Q: The target is the biotin carboxyl carrier protein of acetyl-CoA carboxylase, from Alphaproteobacteria. The structures and the binding outcomes discussed here are all computed predictions, not measurements.
Target sequence: MFKFRIDKEAIKELNDILRKNNLSEIEIKNGNRSIRLSRTPANISIPSNLTPVLDQSQDNKKIKKEQEKQDYSKKNCIKAPMLGTLYHASSPKAKPFIKEGSKIKAGDVIFIIEAMKTMNQVKSDRAGVVKKILVENGMPVEFDQDLLVIE
Starting binder sequence: SNSEMYMKILTIIIKILIKIIKILLRRFKRKVERKKKKGEDSSRDEITLESAEQTLKMLEKMLQENPDEEDLEAMLLFAMNFIKYLIKILQ
Step 1 makes two mutations to the binder, I12L/F82A. Ile12 is on its first helix and Phe82 on its third. Is this variant predicted to improve on the incumbent, the best design so far?

A: No, it's predicted to be a large step backward, so the starting design remains the incumbent. There, the binder's Ile12 packs against the target's Leu14, and its Phe82 against the target's Phe143. With both changed, the model no longer settles on a trustworthy pose, so the new contacts can't be read. Alanine removes the whole aromatic ring, which probably hurts, but this pair can't show how the blame divides.

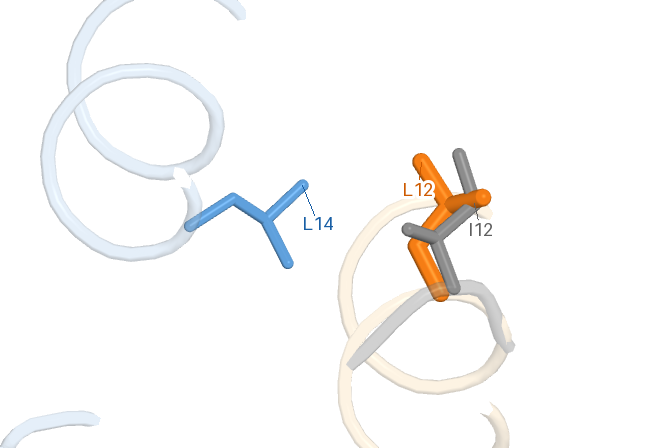
Close-up of I12L, laid onto the earlier design's pose, with the old side chain in gray, the new one in orange and the target's Leu14 in blue. Each close-up shows one of several predicted models, with close polar atoms joined by dashes; some don't hold up in repeat predictions, and the text doesn't count them.

Q: Step 2 is I47K, on the binder's second helix. Is it expected to keep, gain or lose binding to the target?

A: It is expected to lose binding, and by a wide margin. The incumbent stays. Ile47 packs against Ala106, Ser124 and Asp125 of the target, and with lysine the predicted pose becomes unreliable. Asp125 might have welcomed a positive charge, so the likely problem is the loss of a compact, greasy side chain, which a long charged one doesn't replace.

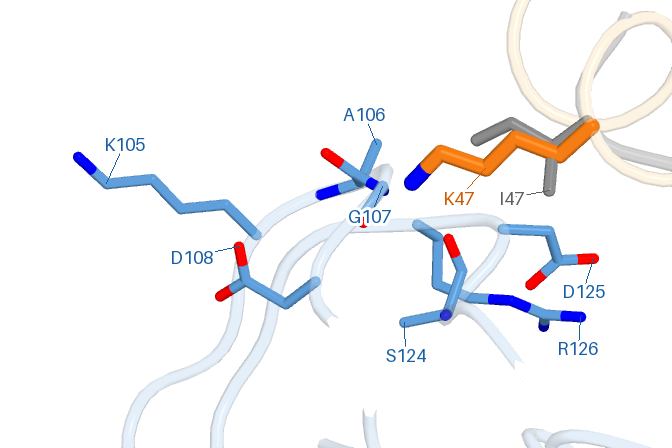
Close-up of I47K, laid onto the earlier design's pose, with the target's Lys105, Ala106, Gly107, Asp108, Ser124, Asp125 and Arg126.

Q: Step 3 is S51L, one helical turn further along the same helix. If it were built, would it be expected to beat the incumbent?

A: Probably not; the prediction is that it would fall short, so Ser51 is kept. Serine only grazes the target's Pro81, whereas leucine packs against both Pro81 and Lys123, and the pose shifts. More contact comes with a worse prediction. One possible reason is that a purely greasy side chain offers nothing polar to the surroundings of Lys123.

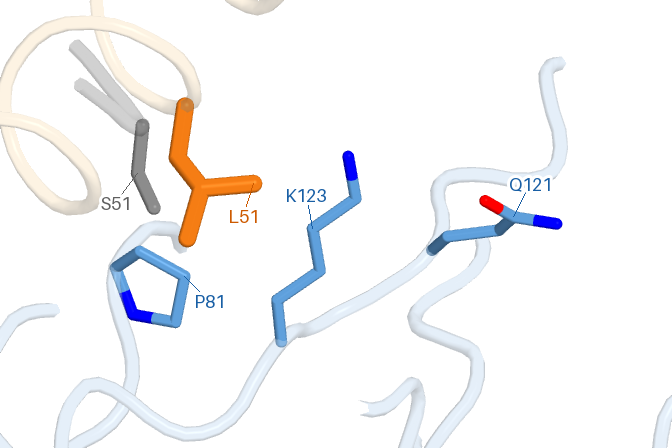
Close-up of S51L with the target's Pro81, Gln121 and Lys123.

Q: Step 4 is Y6L, near the start of the binder's first helix. What is predicted to happen to binding?

A: It likely stays put, and the incumbent is unchanged. Neither the tyrosine nor the leucine makes a lasting contact with the target. The pose does shift, but a residue this detached from the interface probably has little direct say in binding.

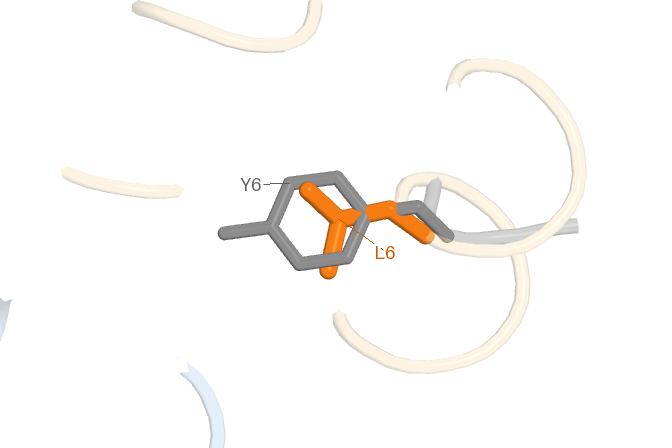
Close-up of Y6L, with the old binder laid onto the new pose and no target residue close enough to be drawn.

Q: Step 5 is M62T, on the binder's second helix, where Met62 packs against the target's Met116. Any predicted binding benefit?

A: Yes, a benefit is predicted, and M62T is carried forward into a new incumbent. Thr62 still packs against Met116, though the pose shifts. Threonine is smaller and more polar than methionine, so this spot evidently tolerates less bulk. The listed contacts don't explain why the prediction improves.

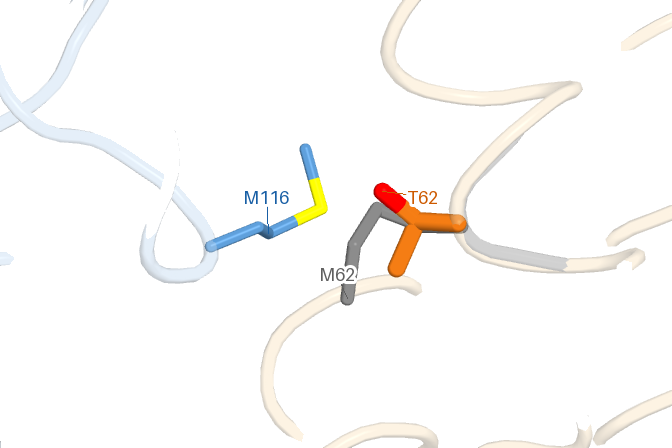
Close-up of M62T, with the old binder laid onto the new pose and the target's Met116.

Q: Step 6 is D71I, at the binder's third helix. Is it predicted to be an improvement over the incumbent?

A: No, it's predicted to be a step backward, so Asp71 stays. Both the aspartate and the isoleucine merely graze the target's Lys117, and the pose shifts. Aspartate's negative charge suits a neighboring lysine, while isoleucine has no charge to offer. That may account for the loss, though the contact is slight either way.

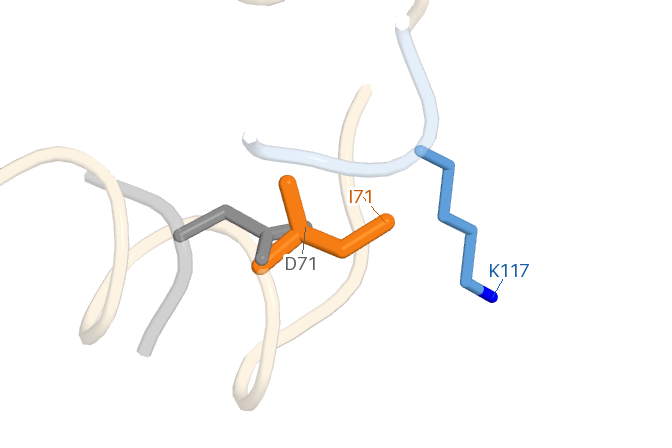
Close-up of D71I with the target's Lys117.

Q: Step 7 is I47R/L77V. It returns to Ile47 and also changes Leu77, a third-helix residue with no lasting target contact. Is the pair expected to keep, gain or lose binding?

A: It is expected to lose binding heavily, and the incumbent stands. Ile47 was packing against Ala106, Ser124 and Asp125, and the model now gives no dependable pose. As with lysine, a long, charged side chain probably makes a poor substitute for isoleucine here. L77V came along with it, however, so its own effect remains unknown.

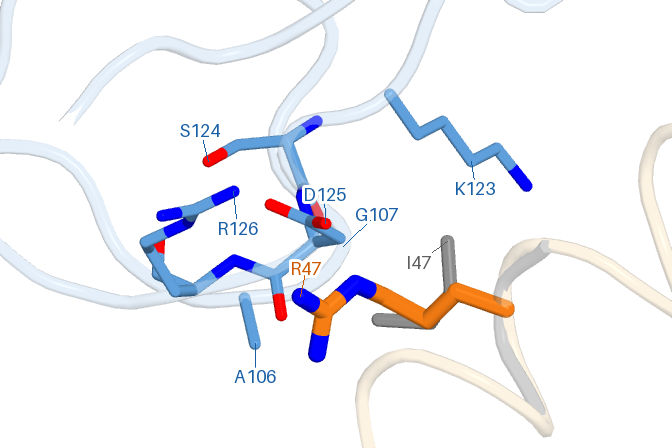
Close-up of I47R, laid onto the earlier design's pose, with the target's Ala106, Gly107, Lys123, Ser124, Asp125 and Arg126.

Q: Step 8 is L77M/F82L, two mutations on the third helix. Assuming it were built, would it be expected to beat the incumbent?

A: Probably not; it is predicted to fall far short, and neither mutation is kept. Leu77 had no steady contact to lose, while Phe82 was packing against the target's Phe143. The predicted pose is again unreliable. Losing the aromatic ring opposite Phe143 is a plausible cause, but the pair alone can't prove it.

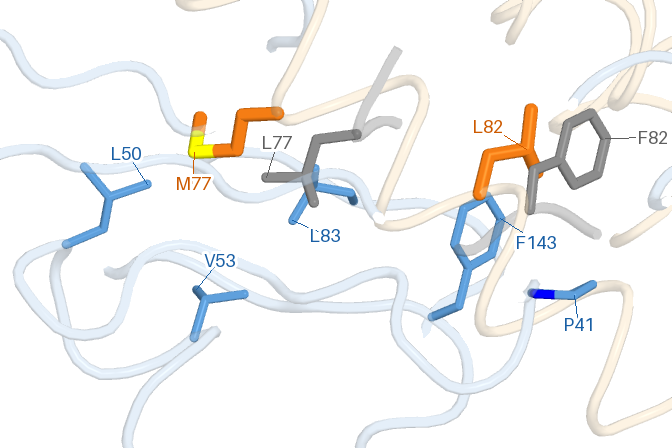
Close-up of L77M and F82L with the target's Pro41, Leu50, Val53, Leu83 and Phe143.

Q: Step 9 is I87K, near the end of the third helix. What is predicted to happen to binding?

A: It likely stays put, so Ile87 is retained. Neither side chain holds a steady contact with the target, even though the pose shifts. A swap from greasy to charged probably matters little where the target isn't engaged.

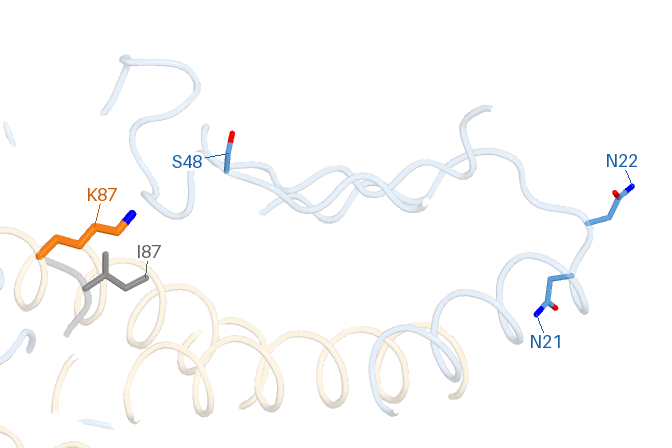
Close-up of I87K with the target's Asn21, Asn22 and Ser48.

Q: Step 10 is F82L by itself. Any predicted binding benefit?

A: None. It's predicted to be a serious liability, and Phe82 stays. The phenylalanine's packing against the target's Phe143 gives way to a pose the model can't place with confidence. This isolates the mutation: F82L is enough to produce a large predicted loss without L77M. Leucine is greasy too, so the aromatic ring itself is probably what matters.

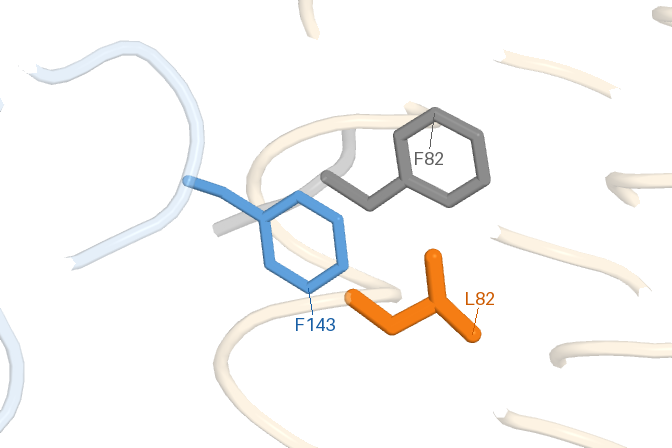
Close-up of F82L with the target's Phe143.

Q: Step 11 is M5F/F78Y. Met5 is on the first helix, without steady target contact; Phe78 is on the third, packed against the target's Met82, Leu83, Met116 and Phe143. Is the pair predicted to improve on the incumbent?

A: No, it's predicted to be on par, so neither mutation is adopted. Phe5 still finds no steady contact. Tyr78 packs against Leu83, Ala115, Met116 and Phe143, and its side chain hydrogen-bonds to the backbone of Leu83. Elsewhere the shifted pose gains packing between the binder's Ser51 and Pro81, but loses that between its Met75 and Met116. Tyrosine keeps the aromatic ring, which may be why the site copes with it.

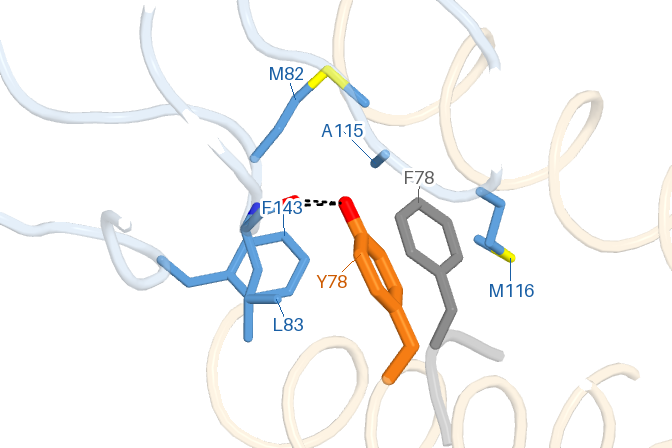
Close-up of F78Y with the target's Met82, Leu83, Ala115, Met116 and Phe143.

Q: Step 12 is T55N, on the second helix, where Thr55 only brushes the target's Pro81 and Met82. Is it expected to keep, gain or lose binding?

A: It is expected to gain binding, and T55N joins M62T in the new incumbent. Asn55 makes a side-chain hydrogen bond to the backbone of Pro81. The pose also shifts, bringing the binder's Leu24 against the target's Phe4 and its Ser51 against Pro81. Asparagine's polar side chain, replacing a glancing touch with a hydrogen bond, is a likely contributor.

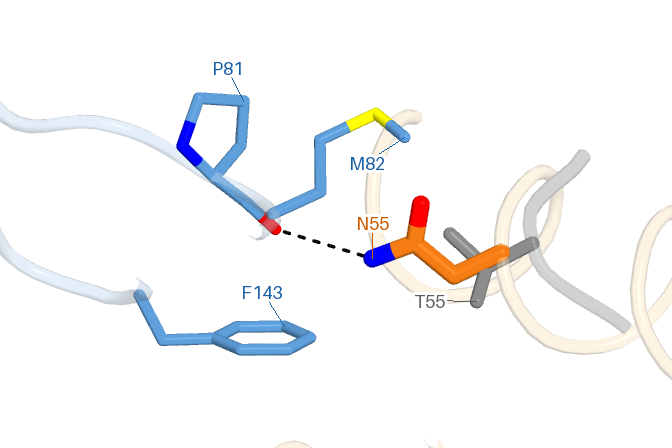
Close-up of T55N with the target's Pro81, Met82 and Phe143.

Q: Step 13 is R44W/M80L. Arg44, on the second helix, packs against and forms a salt bridge with the target's Asp125, though it also lies near the like-charged Arg126. Met80, on the third, packs against the target's Ile35. If built, would this variant be expected to beat the incumbent?

A: Probably not; it is predicted to fall far short, and both original residues stay. Trp44 still packs against Asp125 and hydrogen-bonds to it, but the salt bridge is gone. Leu80 packs against Leu18 instead of Ile35, and Leu24 loses Phe4 as the pose shifts. Losing the positive charge beside Asp125 may be costly, but M80L could share the blame.

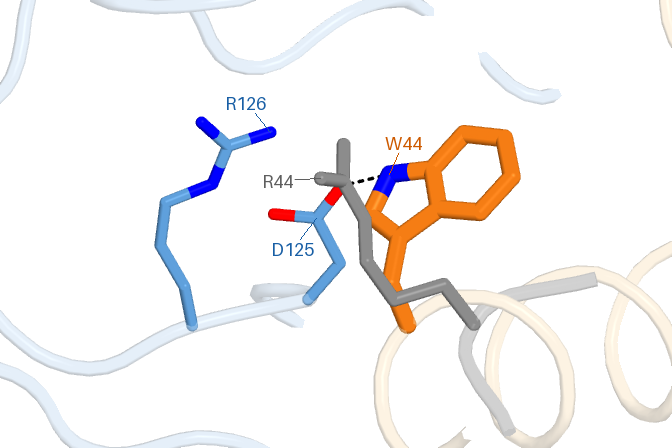
Close-up of R44W with the target's Asp125 and Arg126.

Q: Step 14 is Q64A, on the second helix. What is predicted to happen to binding?

A: It likely stays put, and Gln64 remains. Neither residue has a steady target contact, so trimming the side chain probably removes little that binding uses. The packing of the binder's Leu24 on Phe4 disappears, yet the prediction hardly changes, which suggests that contact isn't decisive.

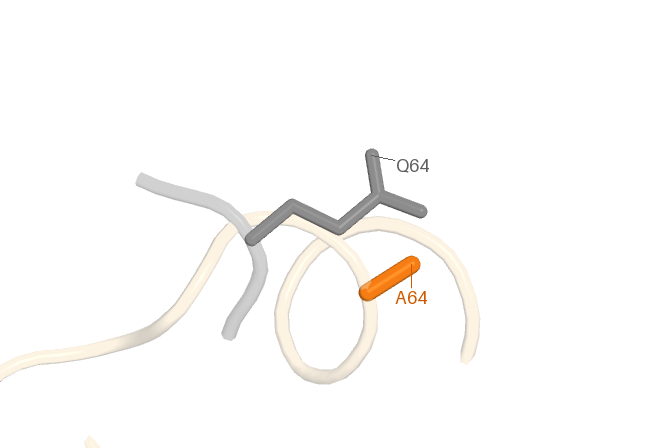
Close-up of Q64A, with no target residue close enough to be drawn.

Q: Step 15 is I9L, on the first helix, where Ile9 packs against the target's Ile26. Any predicted binding benefit?

A: No benefit and no harm are predicted, so Ile9 is kept. Leu9 gives up Ile26 and only grazes Ile17. The two side chains are equally greasy and similar in size, and the contact at stake is probably a minor one.

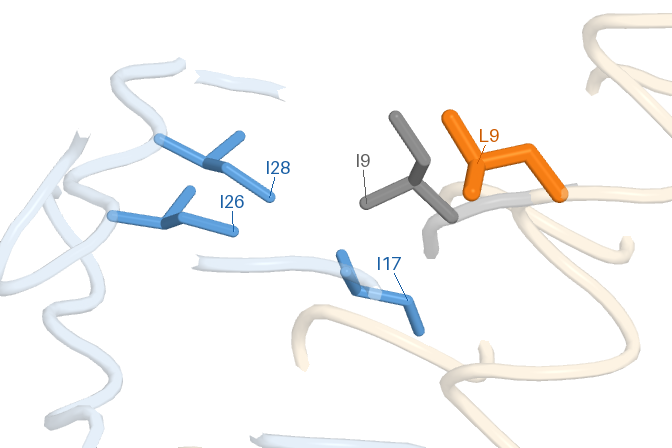
Close-up of I9L with the target's Ile17, Ile26 and Ile28.

Q: Step 16 is I47M/F78I. In the incumbent, Ile47 packs against Ala106 and Asp125, and Phe78 against Met82, Leu83, Ala115, Met116 and Phe143. Is this predicted to be an improvement?

A: No, it's predicted to be a large step backward, and the incumbent holds. Met47 keeps Asp125 but loses Ala106; Ile78 keeps only Leu83 and Met116. The shifted pose also loses the salt bridge between the binder's Glu50 and Lys123, along with the packing of Ser51 on Pro81 and Leu24 on Phe4. Replacing a broad aromatic ring with a smaller side chain probably contributes, but the two mutations can't be separated.

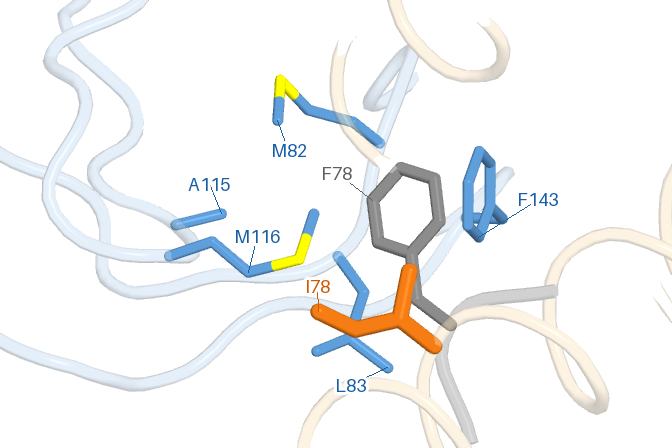
Close-up of F78I with the target's Met82, Leu83, Ala115, Met116 and Phe143.

Q: Step 17 is N81G, on the third helix, where Asn81 packs against the target's Leu83 and Phe143. Is it expected to keep, gain or lose binding?

A: It is expected to keep binding, with no gain to justify a change, so Asn81 stays. Gly81 just grazes Phe143, the pose shifts, and Leu24 again comes away from Phe4. Glycine has no side chain to pack, so the asparagine's contacts probably add little.

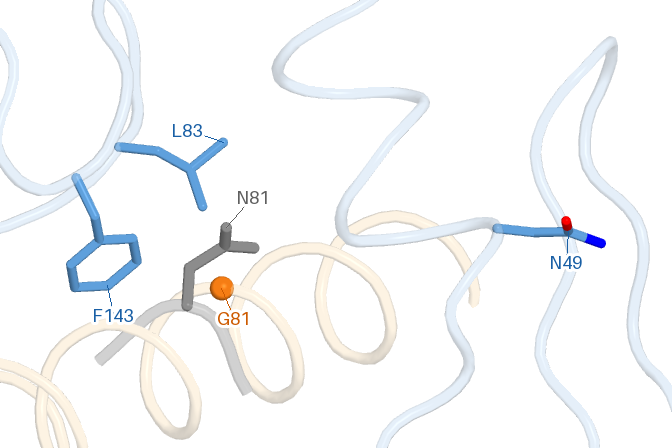
Close-up of N81G with the target's Asn49, Leu83 and Phe143.

Q: Step 18 is S51H/L77Y. Ser51 packs against the target's Pro81, and Leu77 grazes Arg33 and Leu83. Assuming it were built, would it be expected to beat the incumbent?

A: Most likely, yes, and both mutations are carried forward. His51 packs against Pro81, Val122 and Lys123, and its side chain hydrogen-bonds to the backbone of Lys123. Tyr77 packs against Leu83. The pose shifts, and Leu24 loses Phe4. Histidine can pack and hydrogen-bond at once, unlike the leucine tried earlier at position 51, which may help. How much Tyr77 adds can't be told.

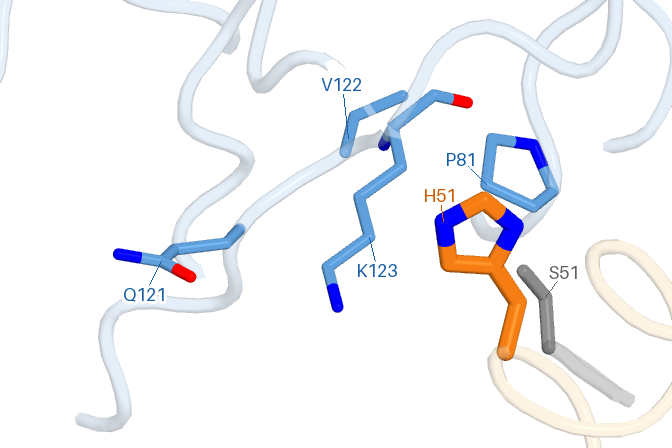
Close-up of S51H with the target's Pro81, Gln121, Val122 and Lys123.

Q: Which design finishes as the overall best?

A: The one from step 18, carrying M62T, T55N, S51H and L77Y. It is predicted to bind far better than the starting design.
Final binder sequence: SNSEMYMKILTIIIKILIKIIKILLRRFKRKVERKKKKGEDSSRDEITLEHAEQNLKMLEKTLQENPDEEDLEAMLYFAMNFIKYLIKILQ

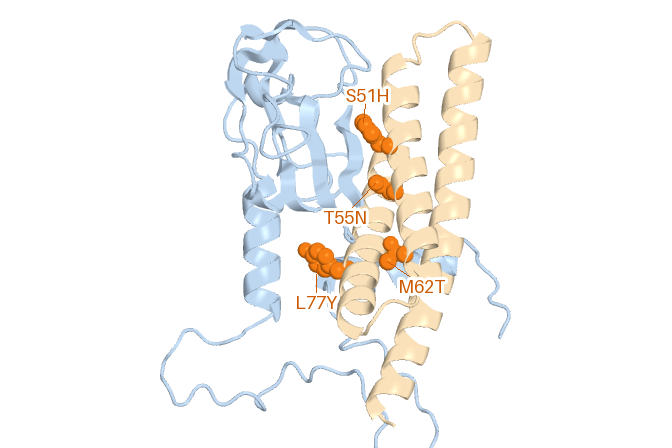
The whole final complex, with the target in pale blue, the binder in pale orange and the side chains that differ from the start as orange spheres.

Q: What, then, does this target want from a binder?

A: The predictions favor a greasy, aromatic patch on the third helix, bordered by polar and charged contacts on the second. Phe82 should stay phenylalanine to face the target's Phe143, since leucine alone is predicted to be very costly. Position 78 seems to want an aromatic ring: tyrosine held level alongside M5F, while isoleucine fared badly, though alongside I47M.

Position 47 favors isoleucine against Ala106 and Asp125. Lysine alone is predicted to do great harm, and arginine and methionine fared no better in pairs. Around Pro81 and Lys123, side chains that can hydrogen-bond to the target's backbone look best: Asn55 is supported on its own, His51 only together with Tyr77. Leucine at 51 is best avoided. At position 62, threonine is preferred to methionine.

Charge should match the target's. Arg44 beside Asp125 looks worth keeping, although its replacement was tested only with M80L, and Asp71 near Lys117 is favored over isoleucine. Glu50 with Lys123 and Lys88 with Asp144 form predicted salt bridges that were never tested directly. Positions 6, 64 and 87, which lack steady target contact, tolerated their single mutations and seem to offer little to gain.